# Mutating a minibinder against a Dabb family protein

The target is a Dabb family protein from *Lachnoclostridium* sp.

Target sequence: MGRVIKKGVAYDTTYCNVSEAEGRTQKENTVIAKKMLEKLLGIVPTLKSLSVKLNHALANQENYDLVLISEFDNLEALQEYIVHPAHKEVSDFIGKVREKRACIDFEI

Starting binder sequence: RKWVRIEVIANENASPETLEENELAAEGIAEIMSDDLSPEERRELFERILERFREKGLTKGAEMLRFLYRQFFQ

The predicted pose of the binder on its target:
Amino acid sequence: MGRVIKKGVAYDTTYCNVSEAEGRTQKENTVIAKKMLEKLLGIVPTLKSLSVKLNHALANQENYDLVLISEFDNLEALQEYIVHPAHKEVSDFIGKVREKRACIDFEI
Amino acid sequence: RKWVRIEVIANENASPETLEENELAAEGIAEIMSDDLSPEERRELFERILERFREKGLTKGAEMLRFLYRQFFQ
Repeated sequence: MGRVIKKGVAYDTTYCNVSEAEGRTQKENTVIAKKMLEKLLGIVPTLKSLSVKLNHALANQENYDLVLISEFDNLEALQEYIVHPAHKEVSDFIGKVREKRACIDFEI
Repeated sequence: RKWVRIEVIANENASPETLEENELAAEGIAEIMSDDLSPEERRELFERILERFREKGLTKGAEMLRFLYRQFFQ
């Protein structure tokens, strides 16, 4: 079986972006994500606590950019947080600027 | 009782090894938090888990484990 040669697809490159979007670094996006996440504590009623920490600028940059620790009264509260529109907006932003995450949910 | 979510968000350049070690560190914290341990017992368990990470060469995971421990127990 030979290789498949795909024809180019014409795509629309028209953007209505502000200049900041074009110039933003990964570190700037991480700070934005932290601020968006911290606002959720006042918006999502089932979110009982939230801690967001950024990797130290002088630390190993390969370890992580951001760590998030959040607490809920029960599993239903956690599920409501996951599907909350405000959380989805932040999650969508994080997905656009970050691709890798490790996540664990547990009861204590 | 309560539920906790730990999320470690790495940039797109993070290696598969780094991502796995971050997950192992989060699991280590979950182990420490799942029992009714005194502060001293919790510290002892943390130190044992940390030593296991070091013995296996999980340097990035050990760093993450220490960071998470400080967030929950400092």

The structures and effects on binding described here all come from computation, and none has been measured.

## Candidate 1

N22→Y scores far above the starting design. The asparagine, in the binder's first helix, hydrogen-bonds to the backbone of target N63; tyrosine instead lies against target N63 and Y64. Binder N11 also gains a backbone hydrogen bond to that N63, and binder A26 reaches target I104. The ring probably helps by covering more of the target loop. This becomes the working design.

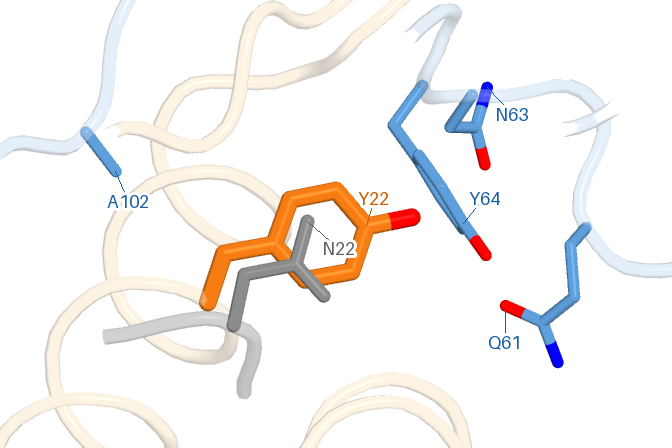
N22→Y near target N63 and Y64, with the old side chain in gray, the new one in orange and target residues in blue. Dashes in these pictures mark polar contacts in a single prediction; only those that persist from model to model count as bonds in the text.

## Candidate 2

R1→N/A10→G/A30→V is predicted to impair binding severely, and no reliable complex emerges. In the working design, binder R1 touches target E107, A10 pairs with the backbone of target K100, and A30 rests against target F106. Glycine could loosen the binder's strand, or valine could crowd the phenylalanine, but these effects cannot be separated.

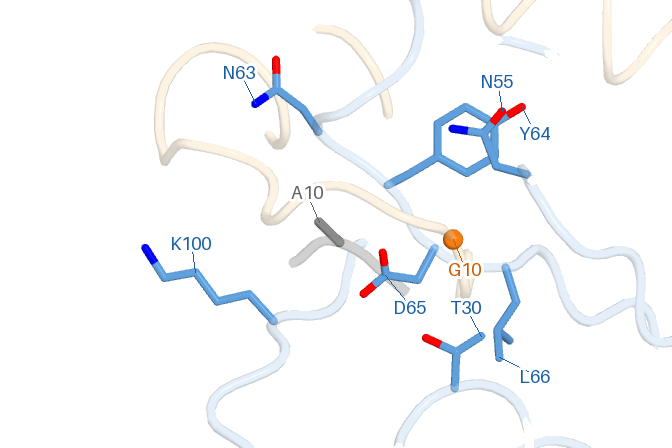
A10→G laid onto the earlier design's pose, near target Y64, D65 and K100.

## Candidate 3

E7→Q/N11→Q/Q71→L scores far below the working design, with its placement on the target uncertain. Binder E7, midway along the first strand, forms a salt bridge with target R101 that neutral glutamine cannot reproduce. Binder N11 hydrogen-bonds to the backbone of target E62 and N63, while Q71 only grazes target K53 and I69. Losing the charge pair is one plausible cause.

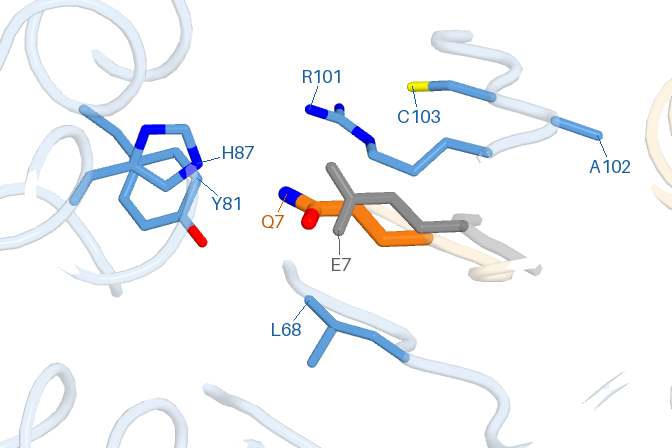
E7→Q superimposed on the earlier design's pose, among target L68, R101 and C103.

## Candidate 4

With L19→K/L68→A, predicted binding is greatly impaired and the binder cannot be placed with confidence. Binder L19, in the first helix, leans on target K100, so lysine would bring like charges together. Binder L68 hardly reaches target V67, though shortening it could disturb the binder's own core.

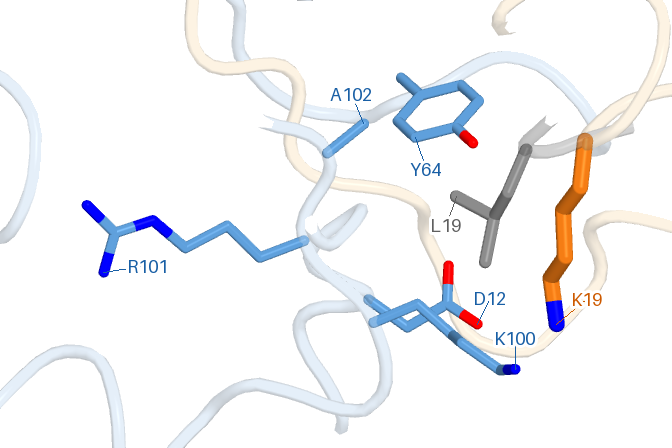
L19→K beside target K100, R101 and A102.

## Candidate 5

R1→L/N11→W also scores far below the working design, leaving no dependable model of the complex. Leucine removes the binder's positive side chain beside target E107. Tryptophan puts a large ring in the binder loop where asparagine fits against target Q26, E62 and N63. Either mutation could be responsible.

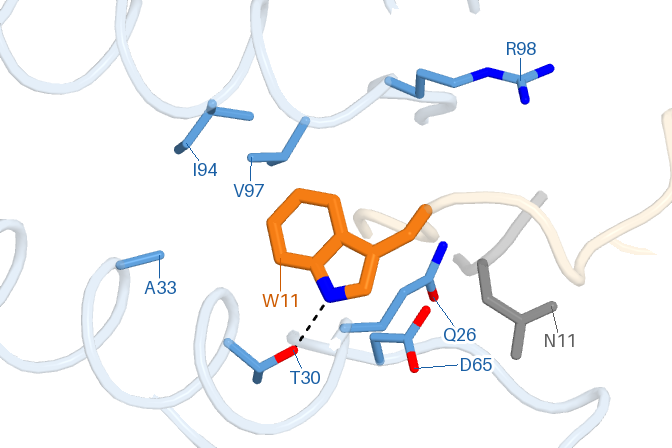
N11→W with target Q26, D65, I94 and R98.

## Candidate 6

L19→N alone is predicted to impair binding sharply, and the binding arrangement becomes uncertain. Leucine offers a nonpolar surface to target K100, whose side chain is largely hydrocarbon. Since neutral asparagine fares poorly too, repulsion need not explain candidate 4. The simpler inference is that binder position 19 needs hydrophobic bulk, for the contact or for seating its helix.

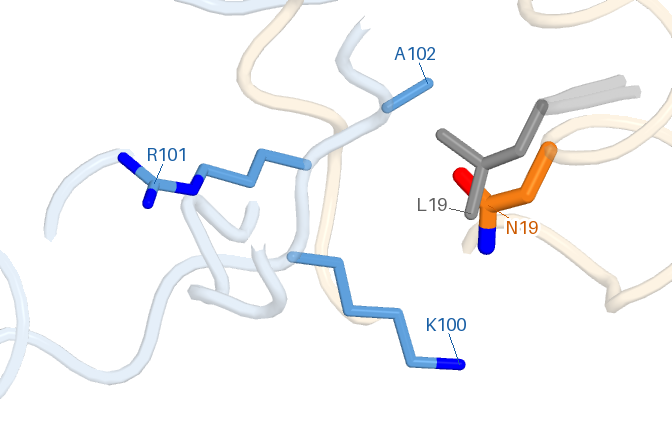
L19→N next to target K100, R101 and A102.

## Candidate 7

N11→G/T18→A scores well below the working design, by a large margin. Binder G11 trades the asparagine's contacts with target Q26, E62 and N63 for a backbone hydrogen bond to target D65. Binder A18 loses the threonine's hold on target N63, and I9 slips away from target R101. New bonds from binder E12 and Y22 to the target backbone evidently do not compensate. Both mutations remove contact with the same loop, so their costs are entangled.

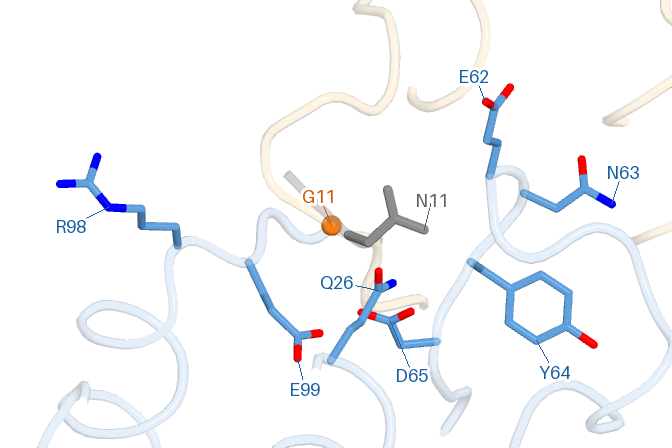
N11→G beside target E62, N63, Y64 and D65.

## Candidate 8

I9→L/E12→P/E23→Q is predicted to improve binding. Binder L9 keeps the strand's backbone bonds to target D65 and L66, while its side chain exchanges target E99 for the nonpolar I94. Binder P12 gives up a salt bridge with target R98, but sits against that arginine and Q26 and makes a backbone hydrogen bond to target K100.

In the helix, binder Q23 shifts from target I104 to A102 and hydrogen-bonds to the backbone of C103. Binder L19 adds contacts with target R101 and A102. A closer overall fit may outweigh the lost salt bridge, and all three mutations enter the working design.

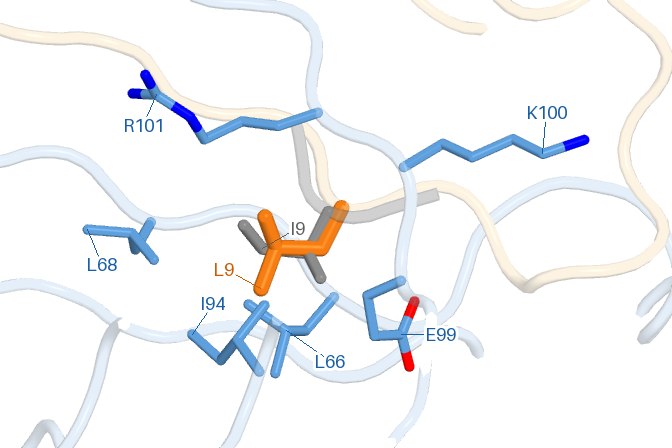
I9→L among target L66, I94 and R101.

## Candidate 9

A26→I/F67→Y scores above the working design and replaces it. Alanine in the binder's first helix scarcely reaches target I104, whereas isoleucine spans target A102, C103 and I104. In the third helix, binder Y67 keeps the ring's contact with target V67 but loses K53. Contacts from binder V8 to target V67 and binder Q71 to target I69 also fade. Filling the hydrophobic space at position 26 is an attractive explanation, although it is not tested alone.

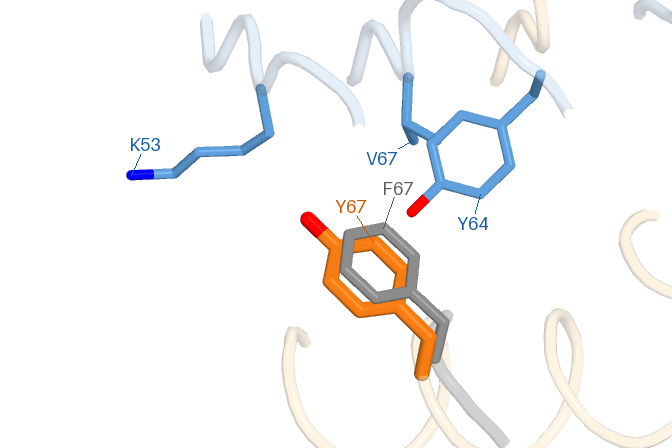
F67→Y near target K53, Y64 and V67.

## Candidate 10

For I6→Y/E7→V/Q23→L, the prediction is a large impairment of binding, with no trustworthy placement of the binder. Tyrosine adds bulk where binder I6 meets target F106. Valine removes the salt bridge from binder E7 to target R101, and leucine cannot make the side-chain hydrogen bond from binder Q23 to target C103. As in candidate 3, E7 is lost alongside other changes, so its importance remains an inference.

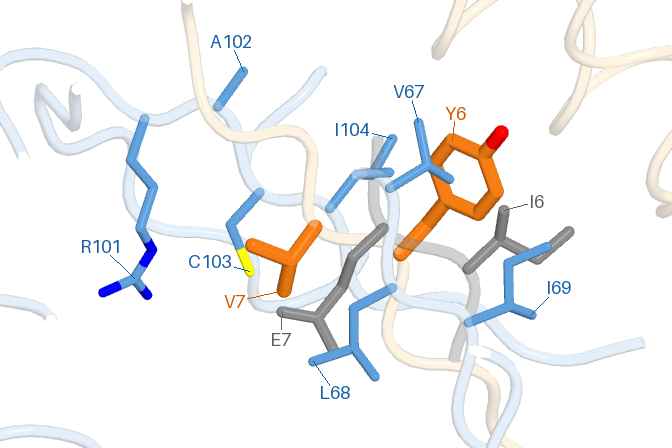
E7→V and I6→Y near target L68, I69, R101 and I104.

## Candidate 11

R1→L/R5→G/A10→L scores below the working design. Binder L1 loses the salt bridge to target E107. Binder G5 still pairs with the backbone of target S70, but gives up the arginine's salt bridge to target D105 and its contacts with I82 and C103. Binder L10 stays against target K100, while L19 loses touch with it. The missing arginines probably cost more than is gained by removing the positive charge of binder R5 from beside target R101.

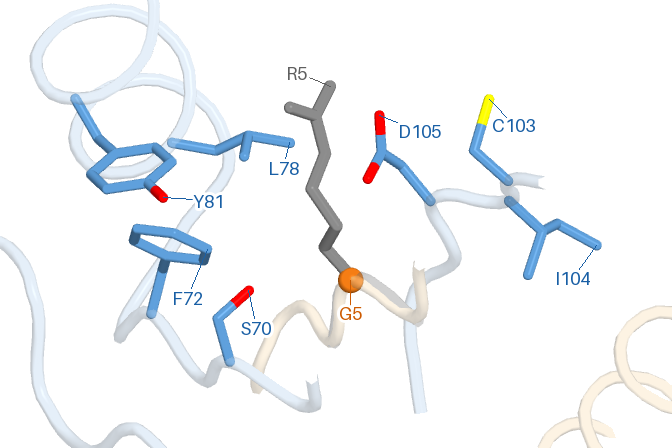
R5→G with target S70, L78, C103 and D105.

## Candidate 12

A30→D, a single mutation in the first helix, is predicted to impair binding heavily. Alanine sits against target F106; aspartate touches both F106 and I104, placing a carboxylate on a nonpolar patch where shedding water is likely to be costly. Further along the helix, binder L19, Q23 and E27 lose contacts with target A102, C103 and I104, respectively, suggesting that the helix is displaced.

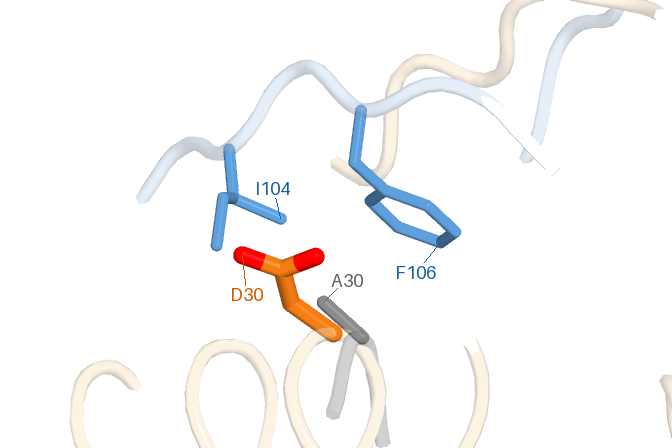
A30→D against target I104 and F106.

## Candidate 13

V4→I/N11→G scores above the working design, and both mutations are kept. Binder I4 retains the valine's contacts with target F106 and I108 and extends to E71, while binder R5 now reaches target L78. Binder G11 again exchanges the asparagine's contacts for a backbone hydrogen bond to target D65.

That same glycine appears in the low-scoring candidate 7. Here binder T18 is retained and the neighboring L9 and P12 are in place, so its effect may depend on context, or I4 may offset a cost.

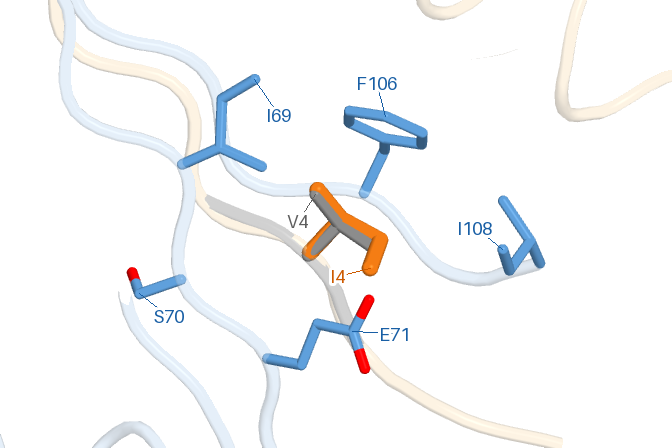
V4→I beside target E71, F106 and I108.

## Candidate 14

K2→R/A14→G is predicted to impair binding greatly. Binder R2 reproduces the lysine's salt bridge to target E71 and backbone pairing with I108. Binder G14, however, loses the backbone hydrogen bond to target K100 and only brushes target Q61, E62 and N63. Binder P12 leaves target R98, and Q23 and E27 lose contacts with target C103 and I104. A more flexible binder loop could account for this, though the arginine cannot be excluded.

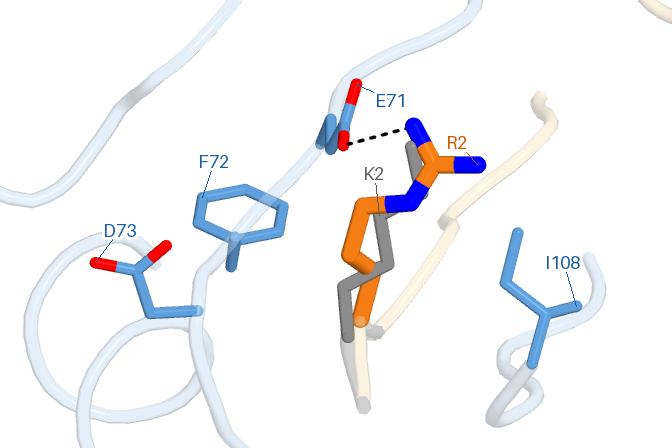
K2→R near target E71 and I108.

## Candidate 15

A10→Q/E27→M scores far below the working design and yields no convincing docked arrangement. Binder A10 hydrogen-bonds through its backbone to target E99 and K100, and E27 lies against target I104. Glutamine could in principle keep those bonds, and methionine ought to suit an isoleucine neighbor, so the contacts offer no clear explanation.

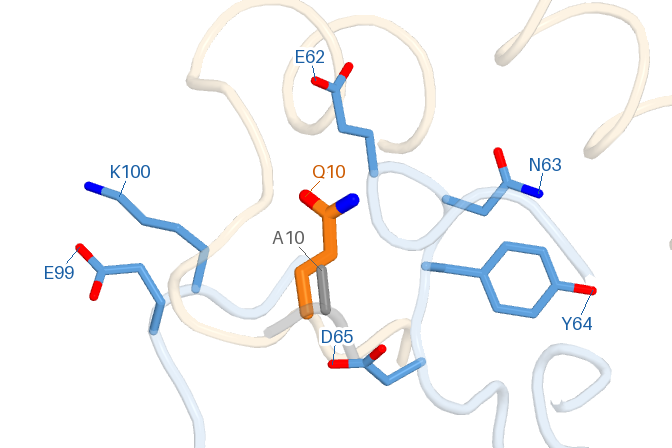
A10→Q near target Y64, D65, E99 and K100.

## Candidate 16

Predicted binding is impaired by I4→F/Q71→I. Binder F4 meets the same target residues as isoleucine, E71, F106 and I108, but the nearby binder K2 loses its close packing with E71 and I108. Binder position 71 remains at the fringe of target I69. The ring may be too large for this end of the strand, although the mutations are not separated.

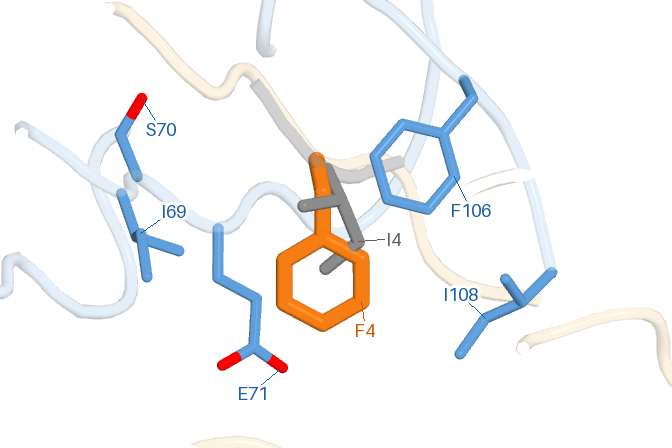
I4→F among target I69, E71, F106 and I108.

## Candidate 17

E27→D/F72→Y scores far below the working design. The shorter binder D27 almost loses target I104 and holds its charge closer to the helix. Binder Y72 still meets target I69, but adds a hydroxyl beside a nonpolar side chain. Binder K60 even gains a salt bridge to target E62, so the modest contact changes do not readily explain the size of the drop.

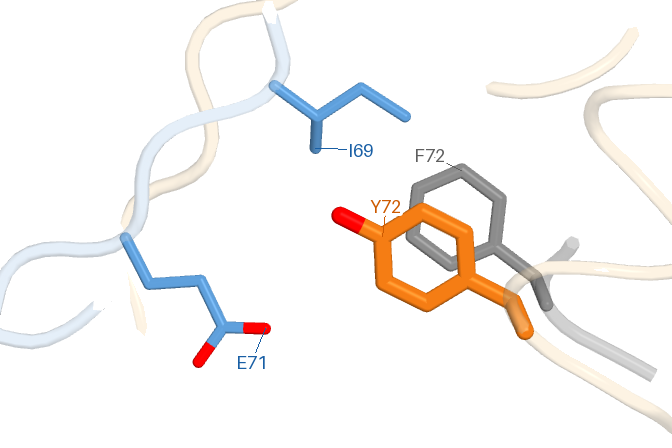
F72→Y beside target I69 and E71.

## The final design

Candidate 13 is the best overall, scoring far above the start with a confidently predicted interface. It carries V4→I/I9→L/N11→G/E12→P/N22→Y/E23→Q/A26→I/F67→Y.

Final binder sequence: RKWIRIEVLAGPNASPETLEEYQLAIEGIAEIMSDDLSPEERRELFERILERFREKGLTKGAEMLRYLYRQFFQ

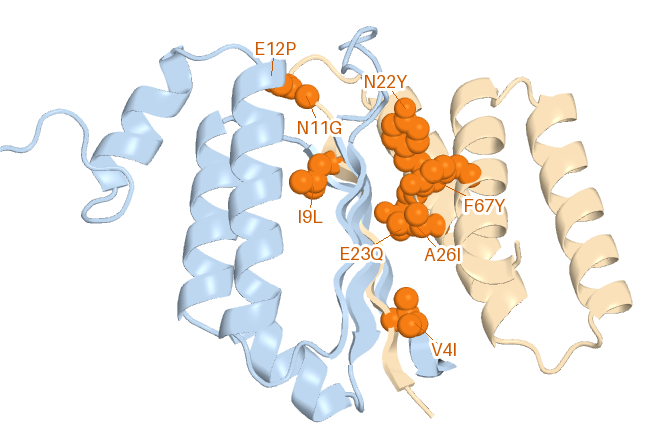
The whole final complex, with the target in pale blue, the binder in pale orange and side chains that differ from the start as orange spheres.

## What this target wants from a binder

The predictions favor a binder strand, residues 2 to 10, that pairs through its backbone with target D65 to F72 on one side and K100 to I108 on the other. Medium-sized aliphatic side chains at binder 4, 6 and 9 cover target I108, F106, L66 and I94, and binder W3 spreads across target L75, D105 and E107. The best model keeps complementary charges along this strand: binder R1, K2, R5 and E7 face target E107, E71, D105 and R101, respectively.

In the binder's first helix, the clearest preferences come from single mutations: tyrosine at 22 against target Y64, hydrophobic leucine at 19 against target K100, and alanine over aspartate at 30 against target F106. Binder Q23 and I26, which cover target A102 to I104, are favored as parts of combinations. From the third helix, binder M64, Y67 and F72 supply nonpolar surface to target V67 and I69.

The predictions argue most directly against a polar residue at binder 19 and an acid at 30. Less certainly, they discourage aromatic rings at binder 4 and 6, removing the strand's salt bridges, and replacing A10, A14 or E27. Glycine belongs at binder 11 in the best model, but its value appears to depend on the residues around it.